# Editing a minibinder against a bS18 alanine N-acetyltransferase

A tryptophan near the N-terminus of the target, one of an adjacent pair, was the most distinctive residue of the site. The target was [ribosomal protein bS18]-alanine N-acetyltransferase from an Actinomycetota bacterium, and the binder was a 90-residue helical miniprotein. All structures and binding outcomes were computational estimates, and none was measured.

Target sequence: MTTSVIEVRSMRWWDIDAVDALEQALFPRDPWSIDQWWRELAQLHNHYFVVESAGELCGYAGLSISGNDADIQTIAISDSFQRQGIGRKLLDQLVDLSRDLGVTYIFLEVRSDNTSALSMYSSFGFVEISKRAKYYPDGTDAVILRRDDRESSP

Starting binder: QRRRRSRRRRRRRLRRLRRLGGGGLDRRRRRRLRRRLRLAELSNEEIQEERAETLKRFLKEFKEHKKNIKKPSKSSKKMIKFLKKYYNEL

Backbone model:
């Protein structure tokens, strides 16, 4: 285990350029634009976070609240930092925030072939509620997952 | 509804946009619809209050950012440019 400290904090507008660099590297075919990032941060119902390892931005995630529902807009980890529990740390932050805000259902979309992400979401109580066949250009299905907070914790 | 997107339109761009990754088209449409329904529930004053809170937050963060930088920040100029675009007066 390295001695690096992993910190999750609120995303600020001065993080956008670094987040955009990660977005371009991780989603080269359909990255969000910088203008989209500004619009996401401007909306009160959106909650974005970044994760840093030894001062280096290595991931981000975002949650959008609408009534009693929430959507995980994105959750992304730099390739060099994957499989170190950082995705779980971000997801934990989003689930905790949803609970604090009284959200009943959290939704997300994920590629059906992303088995590690599916395993992580399942361990957080997400279950498949829908599938869209051949949704992605390469023919991969999209899976819609939902977490019901009424069935969790105290 | 999907059947209505006939191929007579030369736009294959509409189909290509629907084929881009980064989330389902149906899910993006559902989010846009949800957002519109939420705005329909808010009064004009509530909408203005939400926008005012966004402006107040960004300006507070601007002041915080200025205290912590030692040289001009491109991010600060981009924030001001965005606010002018977003509110037509900043």
């Amino acid at each position: 285990m390295t001695t690096s400290v992993i910190e999750v904090r609120s995303m600020r507008w001065w993080d956008i350029d670094a987040v955009d660099a990660l977005e371009q590297a991780l989603f080269p075919r359909d990255p969000w634009s910088i203008d989209q990032w500004w619009r996401e941060l401007a909306q009160l119902h959106n909650h974005y976070f970044v994760v840093e390892s030894a001062g280096e931005l290595c991931g981000y995630a975002g949650l959008s609240i609408s009534g009693n529902d929430a959507d995980i807009q994105t959750i992304a980890i730099s390739d060099s930092f994957q499989r170190q529990g950082i995705g779980r740390k971000l997801l934990d932050q989003l689930v905790d925030l949803s609970r604090d805000l009284g959200v009943t259902y959290i939704f997300l979309e994920v590629r059906s072939d992303n088995t590690s992400a599916l395993s992580m979401y399942s361990s957080f109580g997400f279950v498949e509620i829908s599938k869209r066949a051949k949704y992605y250009p390469d023919g991969t299905d999209a899976v819609i997952l939902r977490r019901d907070d009424r069935e969790s914790s105290p | 509804q999907r059947r209505r997107r006939s191929r007579r339109r030369r736009r294959r761009r509409l189909r290509r946009l629907r084929r881009l990754g980064g989330g389902g088209l149906d899910r993006r449409r559902r989010r846009r619809l949800r957002r519109r329904l939420r705005l329909a529930e808010l009064s004009n004053e509530e909408i203005q209050e939400e926008r005012a809170e966004t402006l107040k937050r960004f300006l507070k963060e601007f002041k915080e950012h200025k205290k912590n930088i030692k040289k001009p920040s491109k991010s600060s100029k981009k924030m001001i440019k965005f606010l002018k675009k977003y509110y037509n007066e900043l």

In the starting model, binder helices 3 and 4 covered target Trp13, Trp14, Trp38, Leu41 and Ala42, while the arginine-rich helix 2 reached target His45, Ser66, Asp71 and Glu109. Each mutant was made from, and compared with, the best design so far, called the template.

## 1. R19A and R38F

Predicted binding after R19A and R38F was on par with that of the template. Binder Arg19, in helix 1, had made no consistent contact, and alanine only grazed target Glu109, Val110 and Tyr136. In helix 2, Arg38 had hydrogen-bonded to target His45, whereas phenylalanine merely brushed Asp69. The binder adopted a different pose, and the starting design was retained.

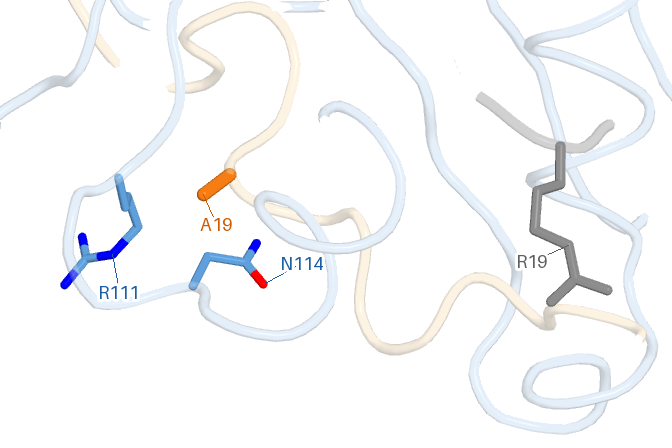
R19A near target Arg111 and Asn114, with the old binder laid onto the new pose (old side chain gray, new side chain orange, target residues blue). Throughout, dashed lines are the polar contacts of just the one model drawn; a bond that most other predictions lack is treated as absent in the text.

## 2. G23K and E61K

G23K and E61K likely made a poorer binder than the template and were dropped. Binder Gly23 lay in the loop after helix 1, without lasting contacts. Glu61, in helix 3, had rested against target Arg12, Trp13 and Trp14 and hydrogen-bonded to Trp13. Lysine cannot accept a hydrogen bond and would bring positive charge near Arg12. That was a plausible cause, but the mutant could not be placed reliably and the edits were not separated.

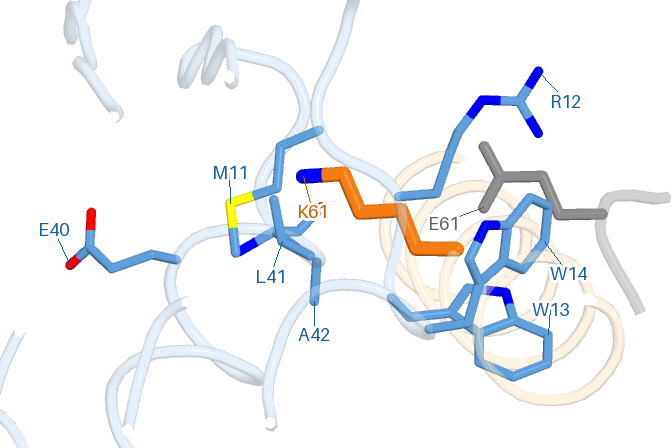
E61K laid onto the earlier design's pose, with target Arg12, Trp13 and Trp14.

## 3. G21D and R31H

G21D and R31H kept modelled affinity about the same, so the template stood. In the binder loop, Asp21 came marginally within reach of target Glu109, Val110 and Tyr136, where glycine had held no contact. In helix 2, Arg31 had lain against target Asp71; in the shifted pose, histidine only skimmed Gln36, Glu40 and Gln73.

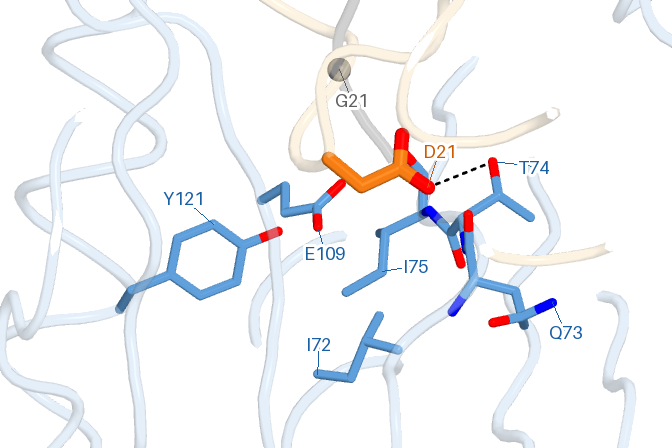
G21D with target Gln73, Thr74 and Glu109, the old binder laid onto the new pose.

## 4. E50N, F58I and F62M

According to the model, E50N, F58I and F62M likely diminished binding. All three lay in binder helix 3. Glu50 had touched target Leu44, Phe62 had leaned on Trp13, and Phe58 had sat among Trp13, Trp38, Leu41 and Ala42. The mutant yielded no dependable pose and was discarded. Isoleucine may have covered this hydrophobic patch less well than the broad ring of Phe58, although no edit was isolated.

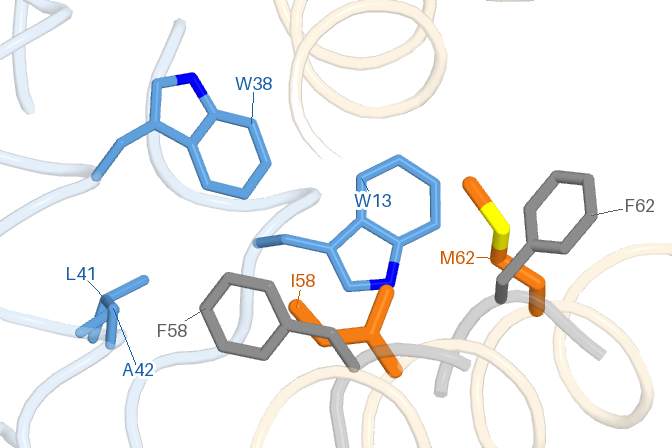
F58I and F62M with target Trp13, Trp38, Leu41 and Ala42.

## 5. L20K, R34K and E50A

Predicted affinity following L20K, R34K and E50A was essentially unchanged, and the edits were not kept. Binder Leu20, in helix 1, had grazed target Arg29 and Asp30, and lysine found no partner. Arg34, in helix 2, had contacted target Ser66 and formed a salt bridge with Asp71; lysine kept the charge but neither contact in a different pose. Binder Ala50 scarcely reached target Leu44, suggesting that this contact contributed little.

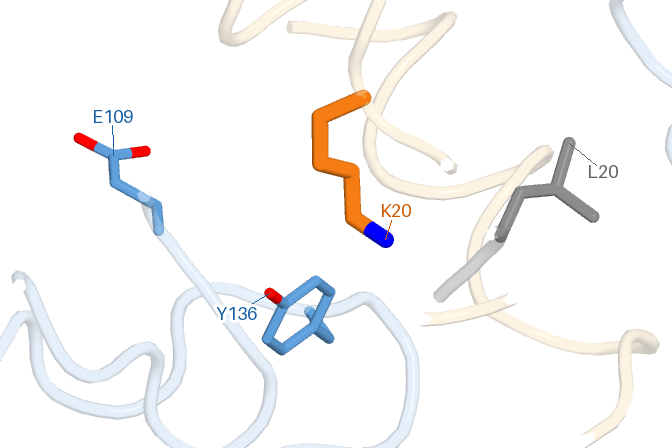
L20K with target Glu109 and Tyr136, the old binder laid onto the new pose.

## 6. G23P and R38F

Computed binding after G23P and R38F matched that of the template, which was retained. Binder loop position 23 stayed unengaged as proline. Phe38 gave up the arginine's hydrogen bond to target His45 and settled against Ser66 and Gly67 in a different pose. As in mutant 1, the His45 bond appeared dispensable.

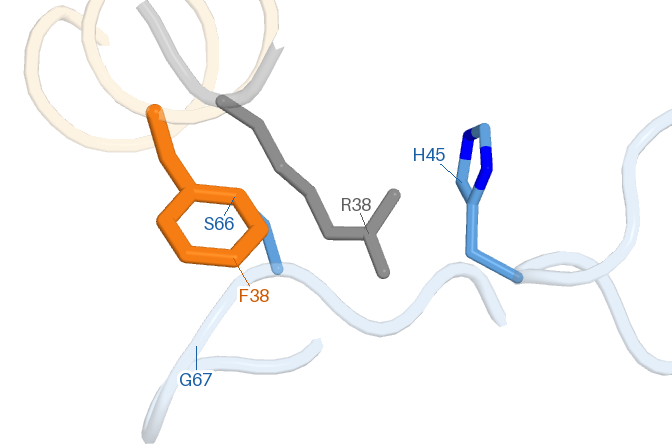
R38F with target His45, Ser66 and Gly67.

## 7. G24Y, R57K and Y86F

G24Y, R57K and Y86F gave a binder likely on par with the template and were not carried forward. The pose differed, and binder Tyr24 brushed target Glu109 where glycine had lacked a partner. The conservative edits preserved their contacts: Lys57, in helix 3, still donated a hydrogen bond to the backbone of target Leu41, and Phe86, in helix 4, still covered target Ala42.

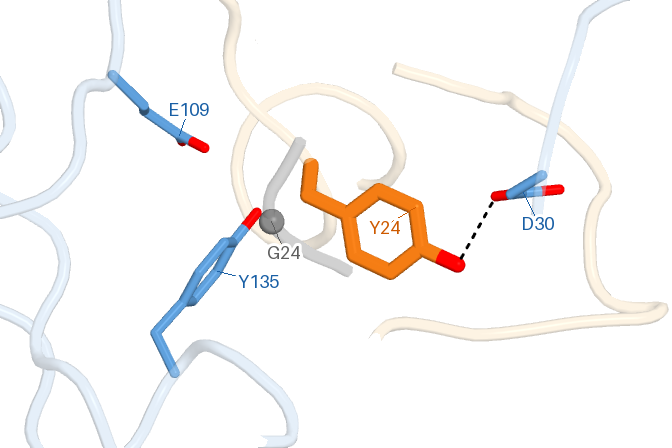
G24Y with target Asp30, Glu109 and Tyr135.

## 8. R19N, R34E and M79I

R19N, R34E and M79I left expected affinity about level, and the template stayed. Binder position 19 remained unengaged, while Glu34 lost the arginine's contacts with target Ser66 and Asp71. In helix 4, Ile79 took over methionine's hydrophobic contacts with target Trp13 and Trp38. The pose shifted, and binder Glu61 and His65 lost touch with Trp13. The contacts did not explain why these losses were tolerated.

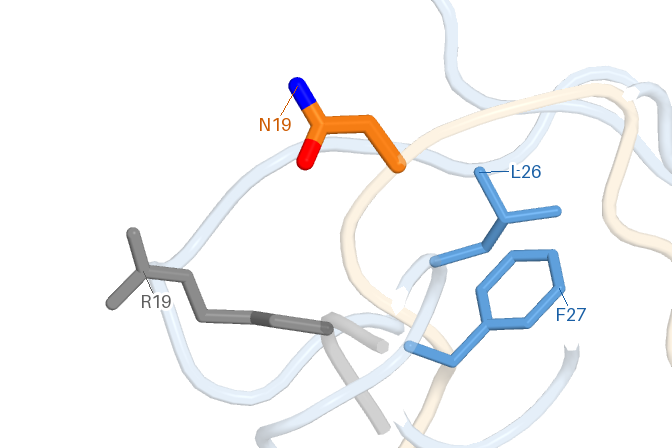
R19N with target Leu26 and Phe27, the old binder laid onto the new pose.

## 9. G23R and R38H

The model indicated that G23R and R38H likely had little effect on binding, so neither was adopted. Binder Arg23 made glancing contact with target Gln73, Glu109 and Tyr136, whereas His38 lost the bond to target His45 without replacing it. The shifted pose brought binder Asp26 against target Tyr135. Because a positive residue at position 23 was tolerated here, Glu61 became the likelier source of the loss in mutant 2.

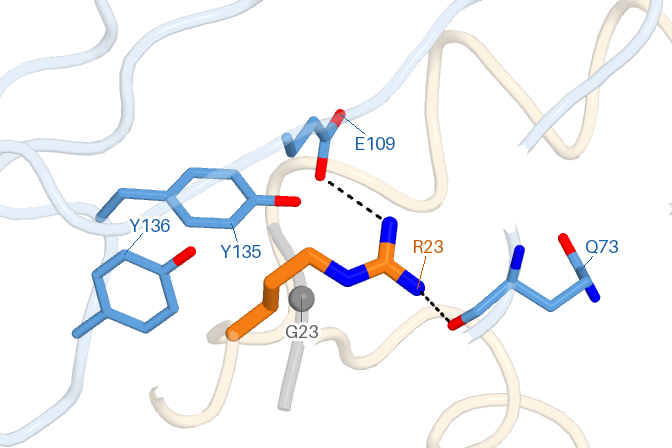
G23R with target Gln73, Glu109, Tyr135 and Tyr136.

## 10. G24L, R34H and E50K

Modelled affinity following G24L, R34H and E50K turned out about the same, leaving the template in place. Binder Leu24, like glycine, found no partner, His34 lost target Ser66 and Asp71, and Lys50 only just reached target Leu44. The pose shifted and broke the bond between binder Arg38 and target His45. Repeated movement at no predicted cost suggested that helix 2 was loosely seated.

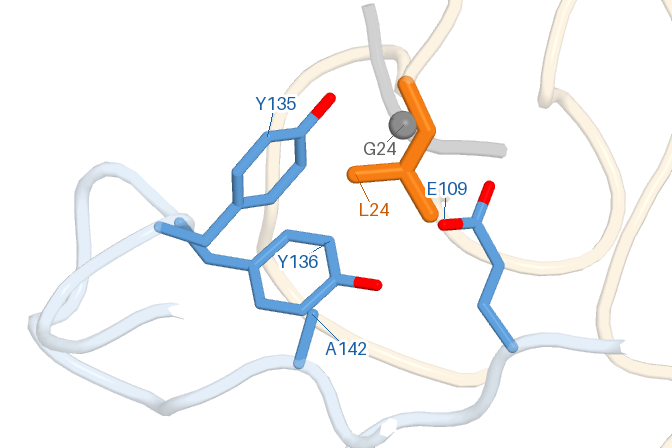
G24L with target Glu109, Tyr135 and Tyr136.

## 11. R28Q and R31Q

Predicted binding after R28Q and R31Q was far better than that of the template. Binder Arg28 had held no consistent contact, and Arg31 had lain against target Asp71. Both glutamines now nestled against target Trp32 and Gln36. Gln28 hydrogen-bonded to Gln36 and the Ser33 backbone, and Gln31 to Glu40. As the pose shifted, helix 1 also engaged: binder Arg15 contacted target Ser66 and paired with Asp69, and Arg19 paired with Asp71.

Glutamine is shorter than arginine, uncharged, and able both to donate and to accept hydrogen bonds, which probably let helix 2 sit closely here. The edits shared the credit, and this mutant became the template.

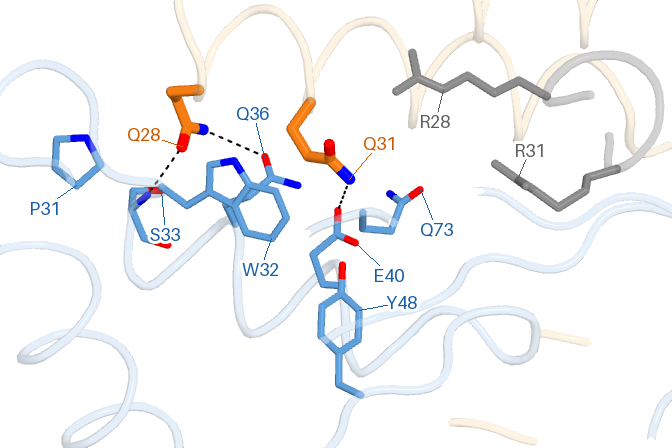
R28Q and R31Q with target Trp32, Ser33, Gln36 and Glu40, the old binder laid onto the new pose.

## 12. R18L and F62E

R18L and F62E produced a binder likely on par with the new template and were not kept. In helix 1, Leu18 lost the arginine's salt bridge to target Asp71. Binder Arg15 also left target Ser66, and hydrogen bonds from binder Gly21 and Arg34 to target Tyr135 disappeared. Binder Glu62 still lay against target Trp13, suggesting that an aromatic ring was not essential there. The contacts gave no clear reason why the losses cost so little.

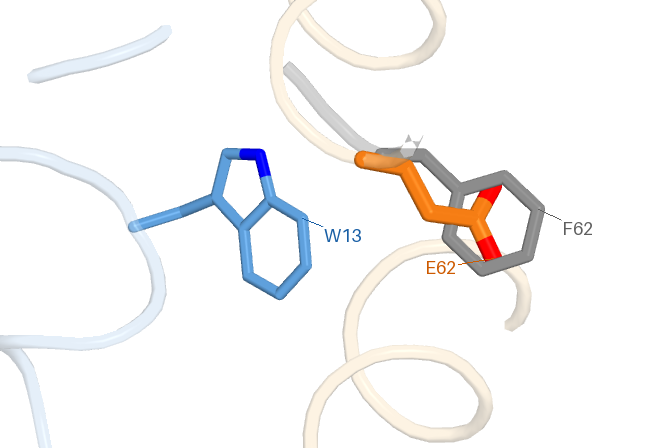
F62E with target Trp13.

## 13. R35M, R38K and S75A

R35M, R38K and S75A raised predicted affinity. Binder Arg35 had lain against target Arg39 and Gln43, placing two positive charges together. Methionine kept both contacts and added Glu40, presumably relieving the repulsion. Binder Lys38 hydrogen-bonded to target Asn46 and Ser64, replacing the arginine's bonds to His45 and the Ile65 backbone. In helix 4, Ala75 kept serine's contacts with target Trp13 and Trp14, offering the rings a less polar neighbor.

The gain came although binder Arg15 lost its salt bridge to target Asp69, Arg27 lost a backbone hydrogen bond to target Trp32, and Asp26 approached the like-charged target Asp30. No edit was isolated, and all three entered the template.

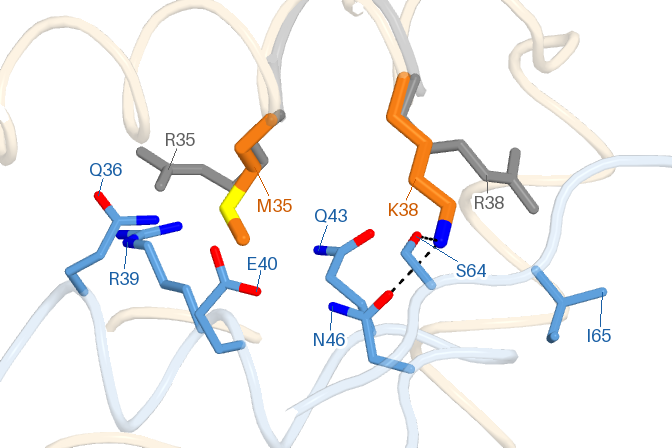
R35M and R38K with target Arg39, Glu40, Gln43, Asn46 and Ser64.

## 14. R8Q and F82Y

In the model, R8Q and F82Y likely weakened binding, and both were dropped. Binder position 8, in helix 1, made no lasting contact as either residue. Phe82, in helix 4, had rested on target Trp38, Arg39 and Ala42, and tyrosine retained only Trp38 and Ala42. The added hydroxyl may have suited this largely nonpolar spot poorly, although an indirect effect of R8Q could not be excluded.

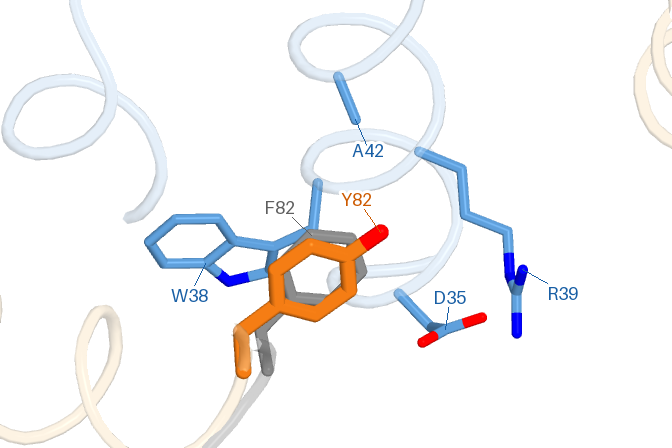
F82Y with target Asp35, Trp38, Arg39 and Ala42.

## 15. R8Q, R18L and F82Y

Computed affinity following R8Q, R18L and F82Y was far lower, and the template was retained. Binder Gln8 again had no partner, and Tyr82 this time kept all the phenylalanine's contacts, including target Arg39. Binder Leu18 lost the salt bridge to target Asp71 and merely grazed Tyr135. Its neighbor Arg19 let go of target Asp69, Asp71 and Phe107. New contacts from binder Lys38 to target Asp71 and from Gln28 to target Gln36 evidently did not compensate.

Only R18L distinguished this mutant from mutant 14, implicating it in the larger drop, probably through loosening of helix 1. Its tolerance in mutant 12 indicated that the cost depended on the surrounding sequence.

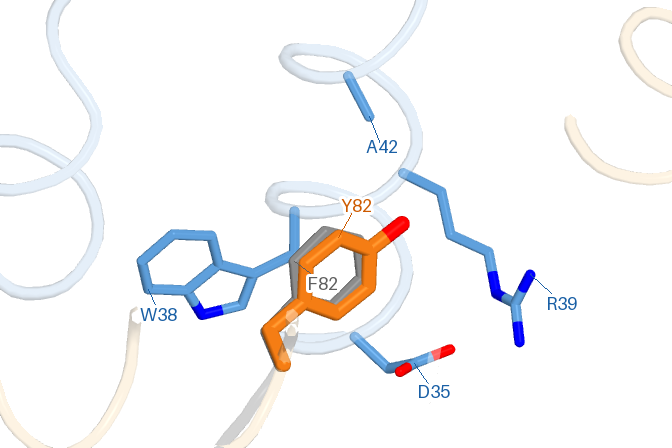
F82Y in this mutant, with target Asp35, Trp38, Arg39 and Ala42.

## 16. R27V, Q31S and E89D

Predicted binding after R27V, Q31S and E89D was far worse than that of the template, and the edits were discarded. Binder Arg27, in helix 2, had formed a salt bridge with target Glu23, hydrogen-bonded to Thr74 and, through backbone, to Asp30, and lain against Phe27, Asp30 and Trp32. Valine kept only Trp32. Binder Ser31 lost target Trp32 and Gln36 and hardly reached Glu40, while Asp89, in helix 4, lost the glutamate's salt bridge to target Arg39.

The pose shifted, and binder Arg18 and Arg19 lost their salt bridges. Each edit shortened a side chain, so insufficient reach was a plausible common cause, but their contributions were not separated.

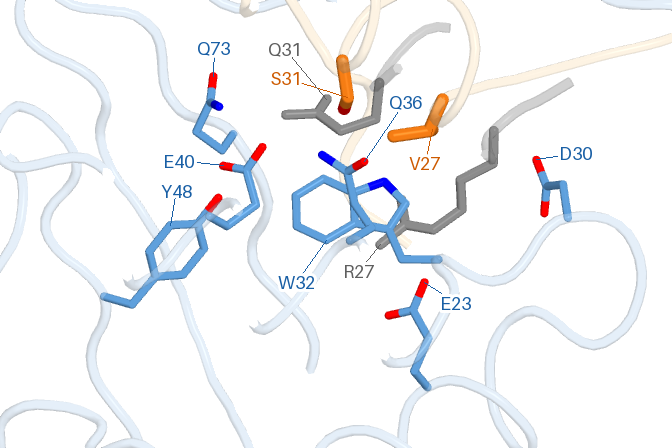
R27V and Q31S with target Glu23, Asp30, Trp32, Gln36 and Glu40.

## The final design and the requirements of the site

Mutant 13 was the best design overall. It carried R28Q, R31Q, R35M, R38K and S75A, had a confidently modelled interface, and was predicted to bind far better than the starting design.

Final binder: QRRRRSRRRRRRRLRRLRRLGGGGLDRQRRQRLRMRLKLAELSNEEIQEERAETLKRFLKEFKEHKKNIKKPSKASKKMIKFLKKYYNEL

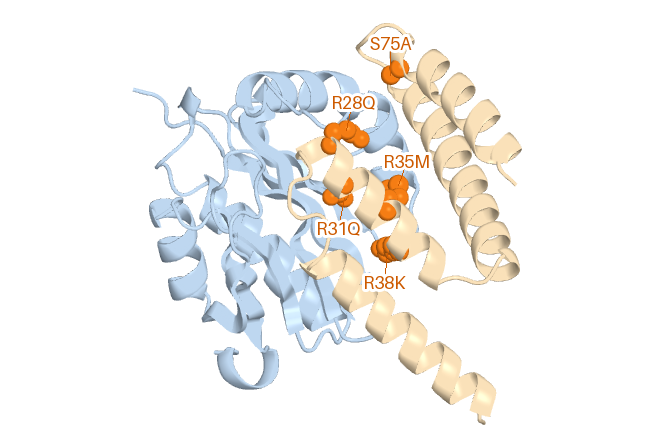
The final complex, with the target in pale blue, the binder in pale orange and side chains that differ from the start as orange spheres.

The predictions favored hydrophobic cover over target Trp13, Trp14, Trp38, Leu41 and Ala42, supplied by binder Phe58, Ala75, Met79 and Phe82, with Glu61 accepting a hydrogen bond from Trp13. Binder positions 50 and 62 appeared more permissive.

In binder helix 2, they favored glutamines at 28 and 31 for hydrogen bonding beside target Trp32, an uncharged methionine at 35 beside target Arg39, and lysine at 38 for target Asn46 and Ser64. Long charged side chains suited places with an opposite charge in reach: binder Arg27 for target Glu23, Arg18 and Arg19 for the Asp69 and Asp71 patch, and Glu89 for Arg39.

The predictions argued against positive charge beside target Arg12 or Arg39, against replacing binder Phe58 with isoleucine or Phe82 with tyrosine, and against shortening the side chains at binder positions 18, 27, 31 and 89 in the final design. Because edits were made in groups, most of these single-position preferences remained inferences.